# Nanobody swaps against LEC2

The target was the B3 domain-containing transcription factor LEC2.

Target sequence: MSTFDNKKLRVLCEKELKNSDVGSLGRIVLPKRDAEANLPKLSDKEGIVVQMRDVFSMQSWSFKYKFWSNNKSRMYVLENTGEFVKQNGAEIGDFLTIYEDESKNLYFAMNGNSGLEHHHHHH

Starting nanobody, numbered sequentially: QVQLQESGGGLVQAGGSLRLSCKASGIIFSLSTMTWYRQAPGKERELVALIGADGYIITVDSVKGRFTISRDNVQNTVYLEMNNLKPEDTAVYYCNARDLTTSRQYWGQGTQVTVSS

Here is the predicted structure of the unmutated complex.
């Protein structure tokens, strides 16, 4: 972990977590507008593996970023999110924010926005 | 008990400067990531800057070059130096500590920053 990094981050995507995002499905649905404007372009349904660092710990995580199409619409998702949701104690109403730095490295923050403390959830 | 106390907010004219402080007690400060958030009326709370236990710094692009975060592990205090303030910086600013050993988070009560045009 670099002790001298000073990163300036641009917001790419903000998602308020819904029930399905914190359940056992292991995927988080991303807002279509943010994904299409700011995330890597997807040319096929297989998607890509993206690596992101947790801004609070600098721990690196790998997720599958893909879309599911229905008629003329796409739904963008991050998969393999189960351990991430569990470790971060993510709850309905929390916000996932995805950022990039100037070198296009990806970062994320999971921010609580509920009125509840998360003291028991983390252990 | 854990306490985070913000201070240094207030009313300032556009172009001015403020220095926010957040003094922590009841945590292992040197093993915590300290973060400043802000929340403007009618908006969601947003991360502004953070400084990790080992000193790495992350700042969001919206405050680029104007805000500087630092920490003093002797005084258990994190600072946010805010320069060239703009009316859109008006918000309640919150201090947050994340203990990396327990993953627990703690919040201060916030300090109001108001930037007049």
């Amino acid at each position: 972990m670099s002790t001298f990094d000073n990163k300036k981050l641009r917001v790419l995507c903000e998602k308020e977590l819904k029930n399905s995002d914190v359940g056992s499905l292991g995927r988080i649905v991303l807002p279509k507008r943010d994904a299409e404007a700011n995330l890597p372009k997807l040319s096929d349904k297989e998607g890509i593996v993206v690596q992101m660092r947790d801004v609070f710990s600098m721990q690196s995580w790998s997720f599958k970023y893909k879309f599911w199409s229905n008629n003329k619409s796409r739904m963008y998702v991050l998969e393999n999110t189960g351990e991430f949701v569990k470790q971060n104690g993510a709850e309905i109403g929390d916000f996932l924010t995805i950022y990039e730095d100037e070198s296009k490295n990806l970062y994320f923050a999971m921010n609580g926005n509920s009125g509840l403390e998360h003291h028991h959830h983390h252990h | 008990q854990v306490q985070l106390q913000e201070s240094g907010g207030g009313l300032v004219q556009a172009g001015g400067s403020l220095r926010l402080s957040c003094k922590a007690s009841g945590i292992i400060f040197s093993l915590s990531t300290m973060t400043w958030y802000r929340q403007a009326p009618g908006k969601e709370r947003e991360l502004v800057a953070l400084i990790g236990a080992d000193g790495y710094i992350i700042t969001v692009d919206s405050v680029k070059g104007r805000f500087t975060i630092s920490r003093d592990n002797v005084q258990n205090t994190v600072y946010l130096e805010m320069n060239n303030l703009k009316p859109e910086d008006t918000a309640v600013y919150y201090c947050n500590a994340r203990d990396l050993t327990t993953s627990r988070q703690y919040w201060g009560q916030g300090t109001q920053v108001t930037v007049s045009s």

All structures and effects described here came from computation, and none was measured in the lab.

## The CDRs around target Phe56

The first mutant put phenylalanine in place of the binder's Thr35 (CDR1) and asparagine in place of Thr102 (CDR3), and the modelled interaction got far weaker. The threonines had only grazed target Phe56 and His123, respectively. No reliable pose emerged, so neither swap could be singled out.

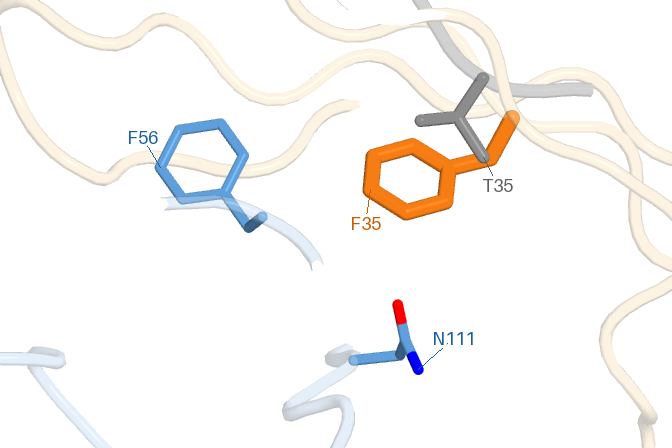
Phenylalanine in place of Thr35 near target Phe56 and Asn111, with the old side chain gray, the new one orange and target residues blue. Each close-up shows one of several predicted models, with close polar atoms joined by dashes; the discussion ignores those that don't recur across predictions.

Tryptophan in place of Tyr56 (CDR2), with histidine in place of Arg104 (CDR3), was predicted to diminish binding. Tyr56 had hydrogen-bonded to the backbone of target Val55 and Phe56, whereas tryptophan kept only the Val55 bond. His104 lost the arginine's contact with target His119. Either loss could have mattered.

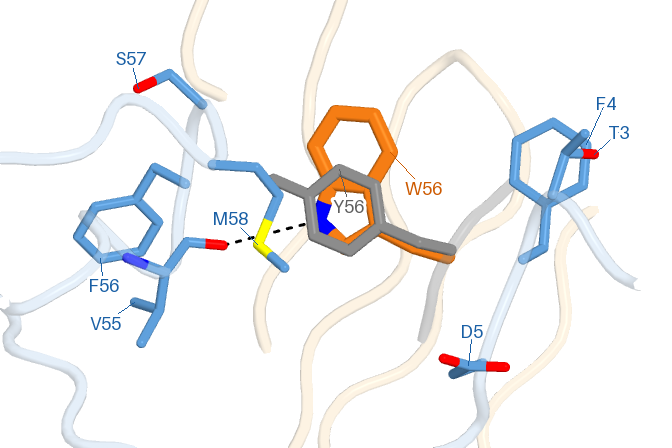
Tryptophan in place of Tyr56, beside target Val55, Phe56, Ser57 and Met58.

With lysine in place of Thr33 (CDR1) and leucine in place of Ile57 (CDR2), predicted binding fell sharply. Thr33 had touched target Phe56 and hydrogen-bonded to its backbone, while Ile57 had paired backbones with target Asp5 and Lys7. The mutant could not be placed with confidence.

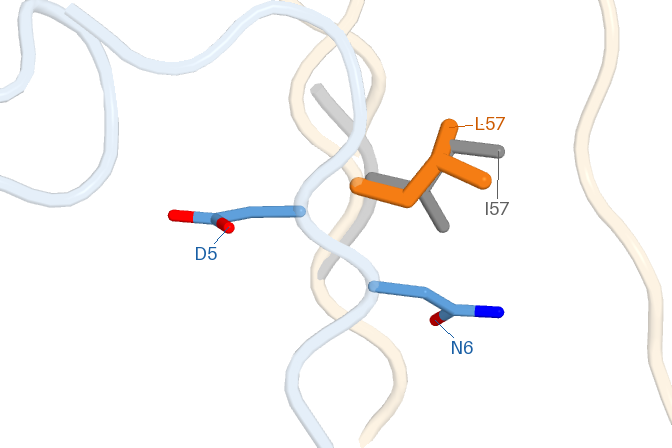
Leucine in place of Ile57, overlaid on the earlier pose by target Asp5 and Asn6.

Glycine in place of Asp54 (CDR2) weakened the modelled interaction. Neither residue made much contact, but binder Ile57 lost its backbone bond to target Asp5, even as Thr59 gained a bond to target Asn6. Glycine's flexibility may have loosened the loop.

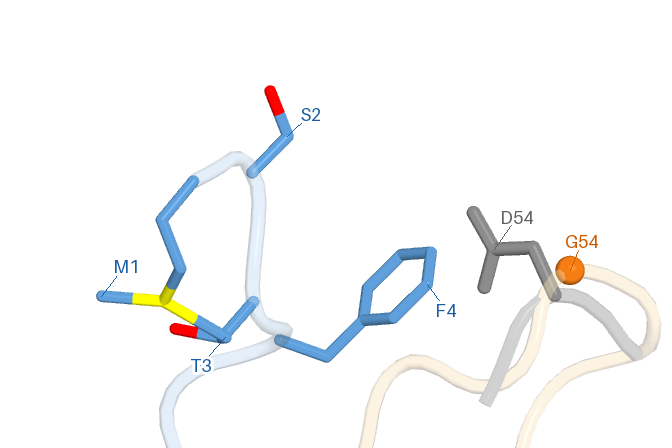
Glycine in place of Asp54, near target Ser2, Thr3 and Phe4.

Tyrosine in place of Arg98 (CDR3) was predicted to boost binding, and this mutant replaced the starting design as the incumbent. Both side chains lay against target Phe56, but an aromatic ring plausibly suited that neighbour better. The pose also shifted: binder Gln105 gained a hydrogen bond to the backbone of target Met110, and binder Leu47 left Phe56.

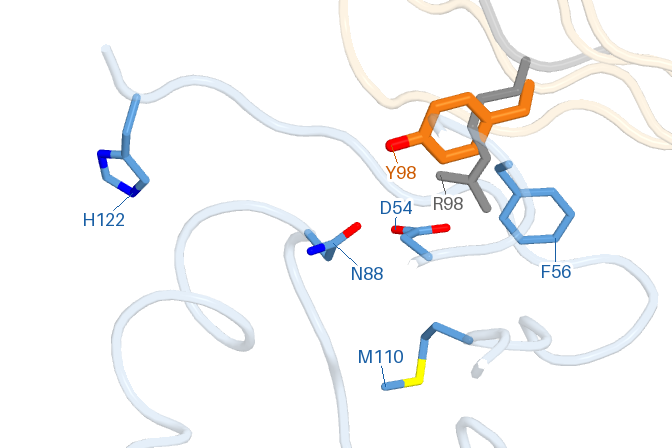
Tyrosine in place of Arg98, with target Asp54, Phe56 and Met110.

Serine in place of Tyr98, plus histidine in place of Tyr106 (CDR3), made the modelled interaction weaker. Serine still reached target Phe56, though presumably with less surface than the ring had offered. Position 106 had no lasting contact either way.

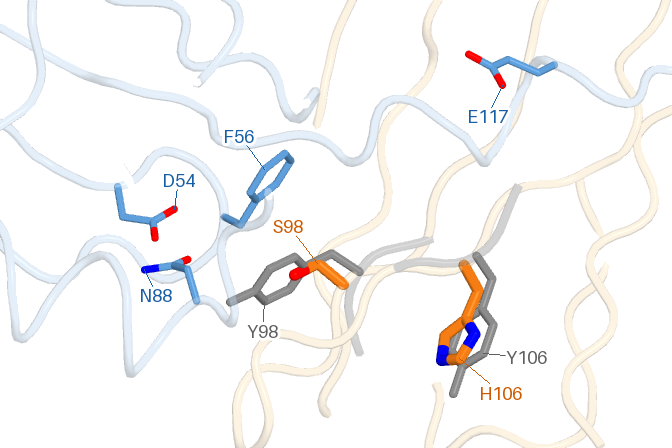
Serine in place of Tyr98 and histidine in place of Tyr106, with target Phe56 and Asn88.

Phenylalanine in place of Leu100 (CDR3) diminished predicted binding. Both residues rested on target Ser57, which binder Tyr98 now touched too, so the contacts did not explain the drop.

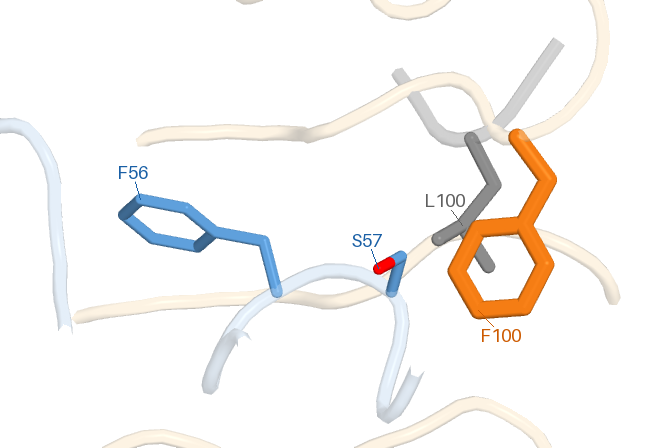
Phenylalanine in place of Leu100, beside target Phe56 and Ser57.

## The CDR2 strand and the surrounding loops

Serine in place of Asp54 and tryptophan in place of Ile58, both in CDR2, left the modelled interaction far weaker. Asp54 had merely brushed target Phe4, while Ile58 had nestled against target Leu9 and Val55. Tryptophan may have been too bulky for that hydrophobic patch, but there was no dependable pose to check.

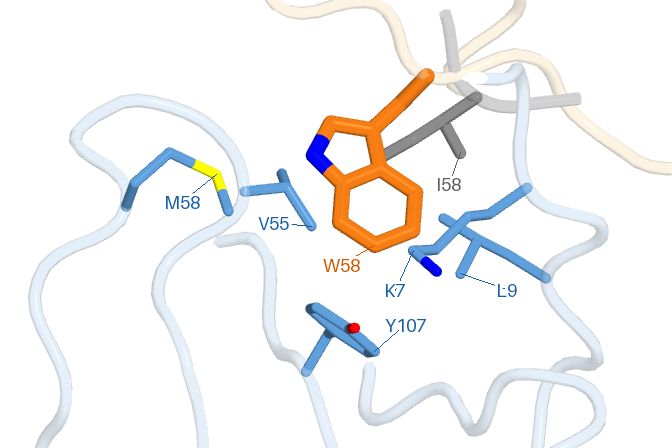
Tryptophan in place of Ile58, among target Lys7, Leu9, Val55 and Tyr107.

The next mutant carried leucine in place of Tyr56, valine in place of Ile57, tyrosine in place of Ser103 (CDR3) and phenylalanine in place of Tyr106. Predicted binding dropped steeply. Leucine, lacking a hydroxyl, lost both bonds to the backbone of target Val55 and Phe56. In the shifted pose, binder Tyr37 left target Asn111 and Thr59 lost its backbone bond to target Lys7. A new salt bridge from binder Asp54 to target Arg53 apparently could not compensate.

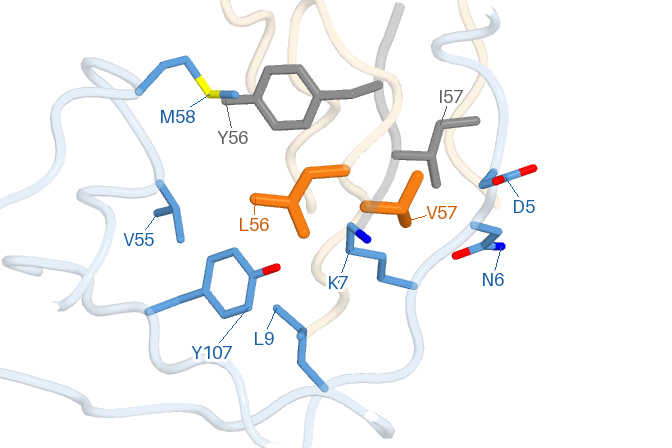
Leucine in place of Tyr56 and valine in place of Ile57, with target Asn6, Lys7 and Val55.

Leucine in place of Thr33, isoleucine in place of Tyr98, tyrosine in place of Ser103 and histidine in place of Tyr106 were together predicted to diminish binding greatly. Thr33 and Tyr98 had both held target Phe56, making their loss the likelier cause, although the model settled on no clear pose.

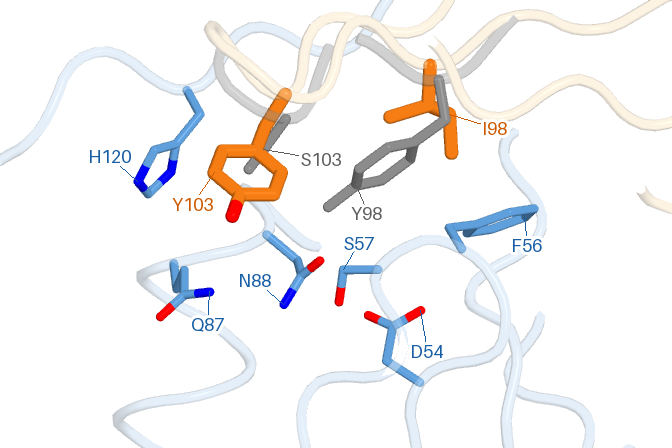
Tyrosine in place of Ser103 and isoleucine in place of Tyr98, overlaid on the earlier pose near target Phe56 and Gln87.

With phenylalanine in place of Ile58 and glutamine in place of Thr59 (CDR2), the modelled interaction got stronger, and both swaps joined Tyr98 in the incumbent. Phe58 kept target Leu9 and Val55 and also reached target Lys7, Met58 and Tyr107. Gln59 preserved the backbone pairing with target Lys7 and Leu9, though Ile57 lost its bond to target Asp5. Fuller coverage of the patch probably helped, but neither swap was tested alone.

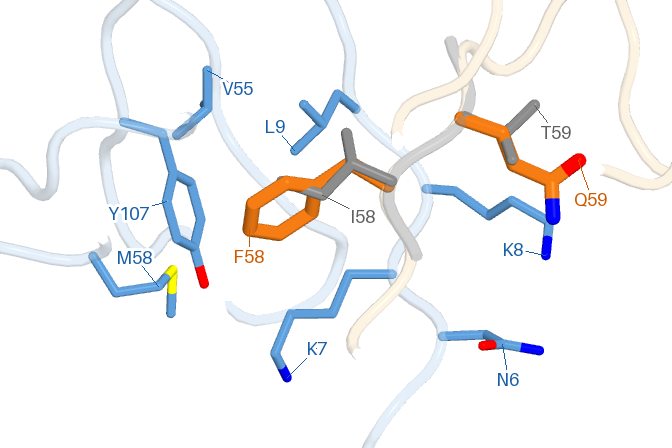
Phenylalanine in place of Ile58 and glutamine in place of Thr59, with target Lys7, Leu9, Met58 and Tyr107.

Tyrosine in place of Ile57 and isoleucine in place of Gln59 greatly diminished predicted binding. The contacts gave no clear reason: the backbone pairing survived, and Tyr57 even added hydrogen bonds to target Asp5 and Asn6.

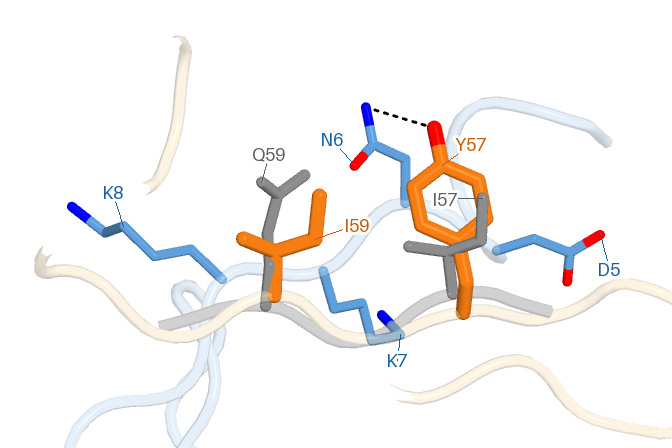
Tyrosine in place of Ile57 and isoleucine in place of Gln59, along target Asp5 to Lys8.

Another mutant combined phenylalanine in place of Thr33, tryptophan in place of both Asp54 and Ile57, and tyrosine in place of Ser103. Its modelled interaction was far weaker, with no trustworthy pose. The first three positions had touched target Phe56, Phe4 and Asn6, respectively, so large rings there may have crowded the interface.

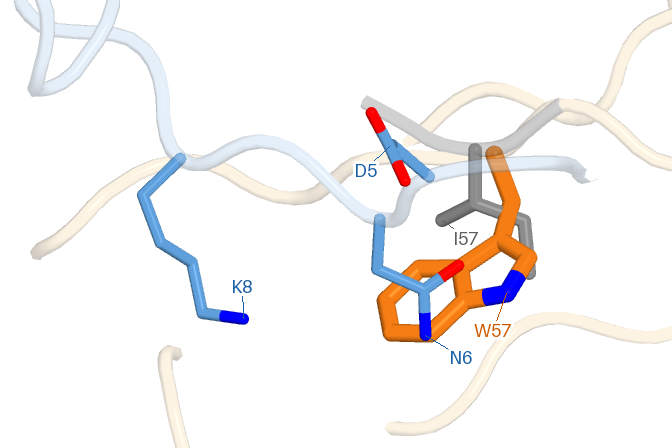
Tryptophan in place of Ile57, overlaid on the earlier pose by target Asp5, Asn6 and Lys8.

Methionine in place of Thr33, tryptophan in place of Gln59, histidine in place of Asn96 (CDR3) and isoleucine in place of Tyr98 cut predicted binding severely. All but Gln59 had bordered target Phe56, suggesting that the fit around that ring was disrupted. The mutant's placement was too uncertain to confirm this.

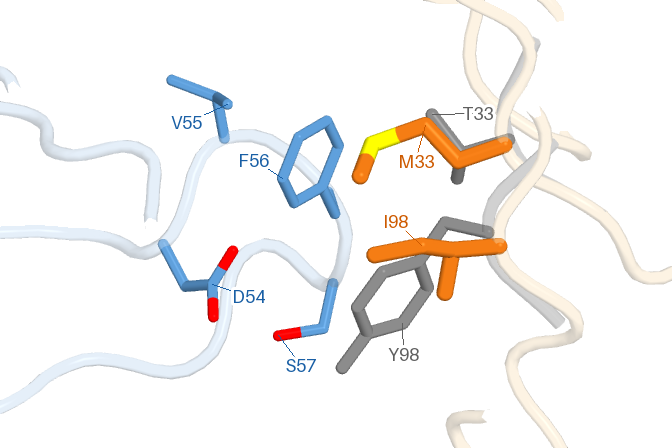
Methionine in place of Thr33 and isoleucine in place of Tyr98, overlaid on the earlier pose around target Phe56.

## The patch around target Leu9 and Val55

Leucine in place of both Tyr56 and Phe58 made the modelled interaction much weaker. Leu56 touched target Lys7 and Tyr107 but made neither of tyrosine's hydrogen bonds, and Leu58 retained only target Leu9. The pose shifted as well. Hydrophobic character alone seemed insufficient for this pair of positions.

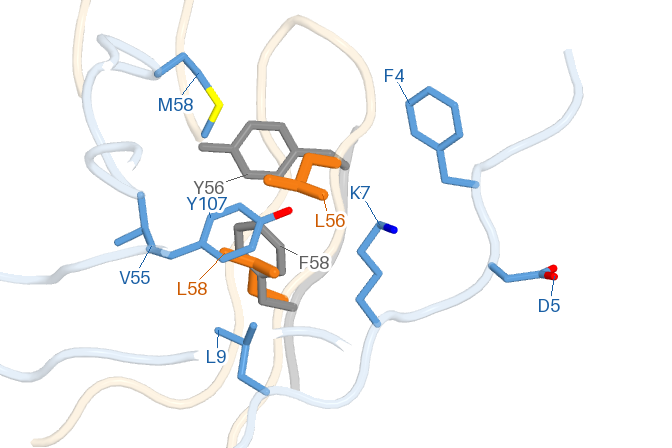
Leucine in place of Tyr56 and Phe58, with target Lys7, Leu9, Val55 and Tyr107.

Arginine in place of Tyr56, tryptophan in place of Phe58, threonine in place of Arg104 and leucine in place of Tyr106 were predicted to diminish binding sharply. No convincing pose was found, as with the earlier Trp58 mutant. Excess bulk was again plausible, but so was losing Tyr56's hydrogen bonds or Arg104's bond to the backbone of target His121.

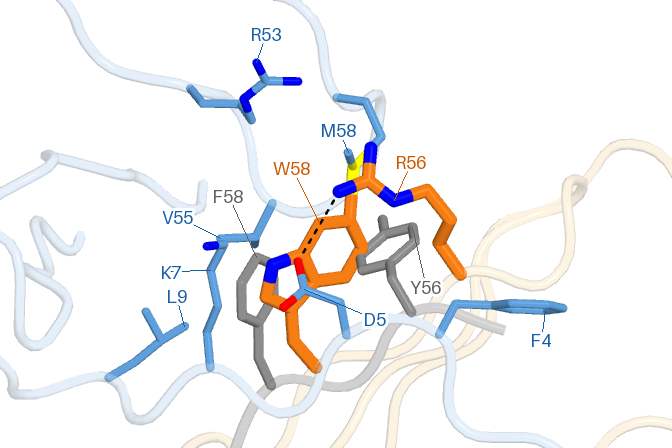
Tryptophan in place of Phe58 and arginine in place of Tyr56, near target Lys7, Leu9 and Val55.

Serine in place of Thr35, methionine in place of Phe58, isoleucine in place of Thr101 (CDR3) and glycine in place of Ser103 strengthened the modelled interaction. All four entered the incumbent. The methionine touched target Lys7, Leu9, Val55, Met58 and Tyr107 as the ring had, perhaps fitting more easily through its flexibility. Ser35 only skimmed target Phe56, and positions 101 and 103 made no stable contact. Binder Glu44 also no longer sat near the like charge of target Glu14, so the source of the gain stayed unresolved.

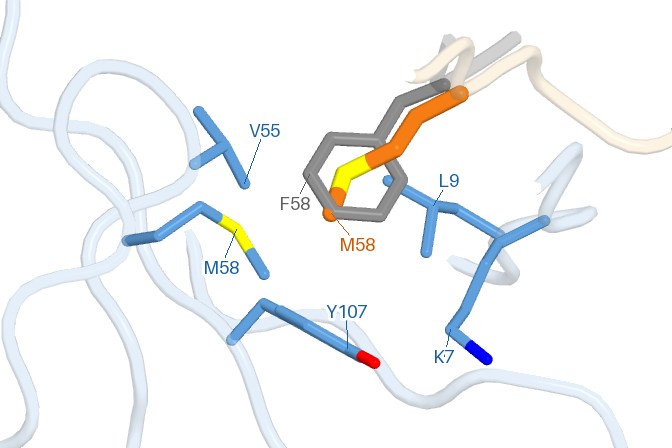
Methionine in place of Phe58, among target Lys7, Leu9, Val55, Met58 and Tyr107.

## Contacts with the target backbone

Isoleucine in place of Thr33 was predicted to diminish binding greatly. Isoleucine is branched like threonine but has no hydroxyl, and it kept touching target Phe56 while losing the hydrogen bond to its backbone. The pose moved, binder Tyr56 lost its own bond to Phe56, and Leu100 left target Ser57. This lone swap suggested that the hydroxyl helped position the surrounding contacts.

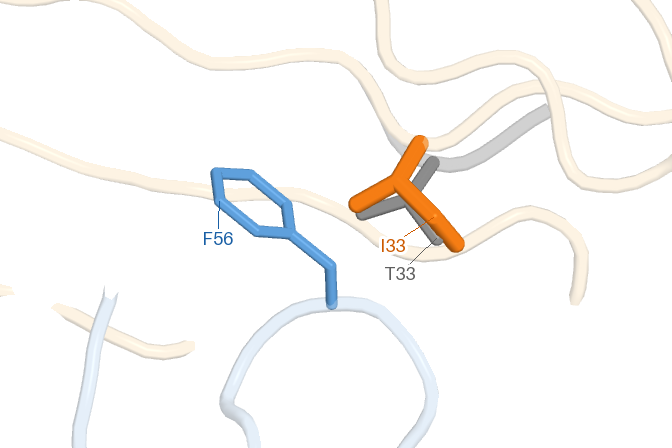
Isoleucine in place of Thr33, beside target Phe56.

Leucine in place of both Ile57 and Arg104 left predicted binding essentially unchanged, and the incumbent stayed. Leu57 kept its contact with target Asn6 and its backbone bond to Lys7, losing the one to Asp5, while Leu104 just brushed target His119. This tolerance pointed to Lys33 as the likelier problem in the earlier Leu57 mutant.

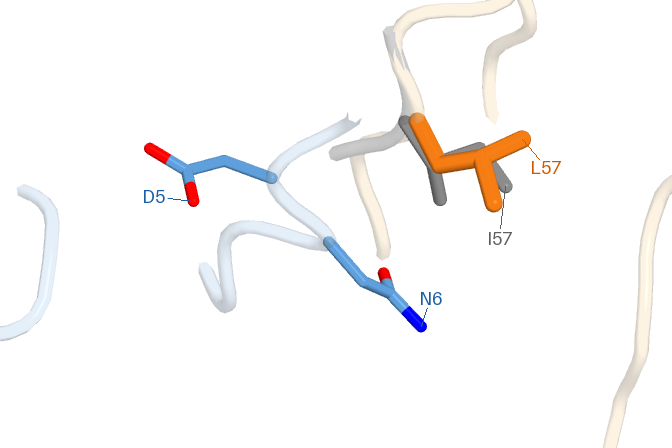
Leucine in place of Ile57, beside target Asp5 and Asn6.

## The whole interface

The best design carried Ser35, Met58, Gln59, Tyr98, Ile101 and Gly103. Its modelled interaction was far stronger than the starting nanobody's, and its interface was confidently predicted.

Final sequence: QVQLQESGGGLVQAGGSLRLSCKASGIIFSLSTMSWYRQAPGKERELVALIGADGYIMQVDSVKGRFTISRDNVQNTVYLEMNNLKPEDTAVYYCNAYDLITGRQYWGQGTQVTVSS

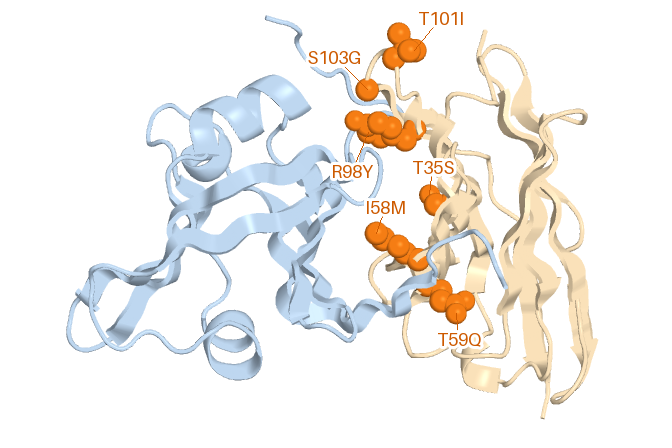
The final complex, with the target pale blue, the binder pale orange and side chains that differ from the start as orange spheres.

Around target Phe56, the predictions favored a binder with Thr33 and Tyr56 hydrogen-bonding to the target backbone and an aromatic Tyr98 alongside. Along target Asp5 to Leu9, they favored backbone pairing through binder residues 57, 59 and 61, with isoleucine or leucine at 57 and glutamine or threonine at 59. Binder position 58 did best in mutants carrying methionine or phenylalanine, which spanned the patch from target Leu9 and Val55 to Tyr107. Binder Tyr37 and Gln105 added hydrogen bonds at target Asn111.

The predictions disfavored every mutant that replaced Thr33 or Tyr56, as well as glycine at 54 and phenylalanine at 100. Aromatics at 57 and tryptophan or leucine at 58 also looked worth avoiding, although those were only ever tried alongside other swaps.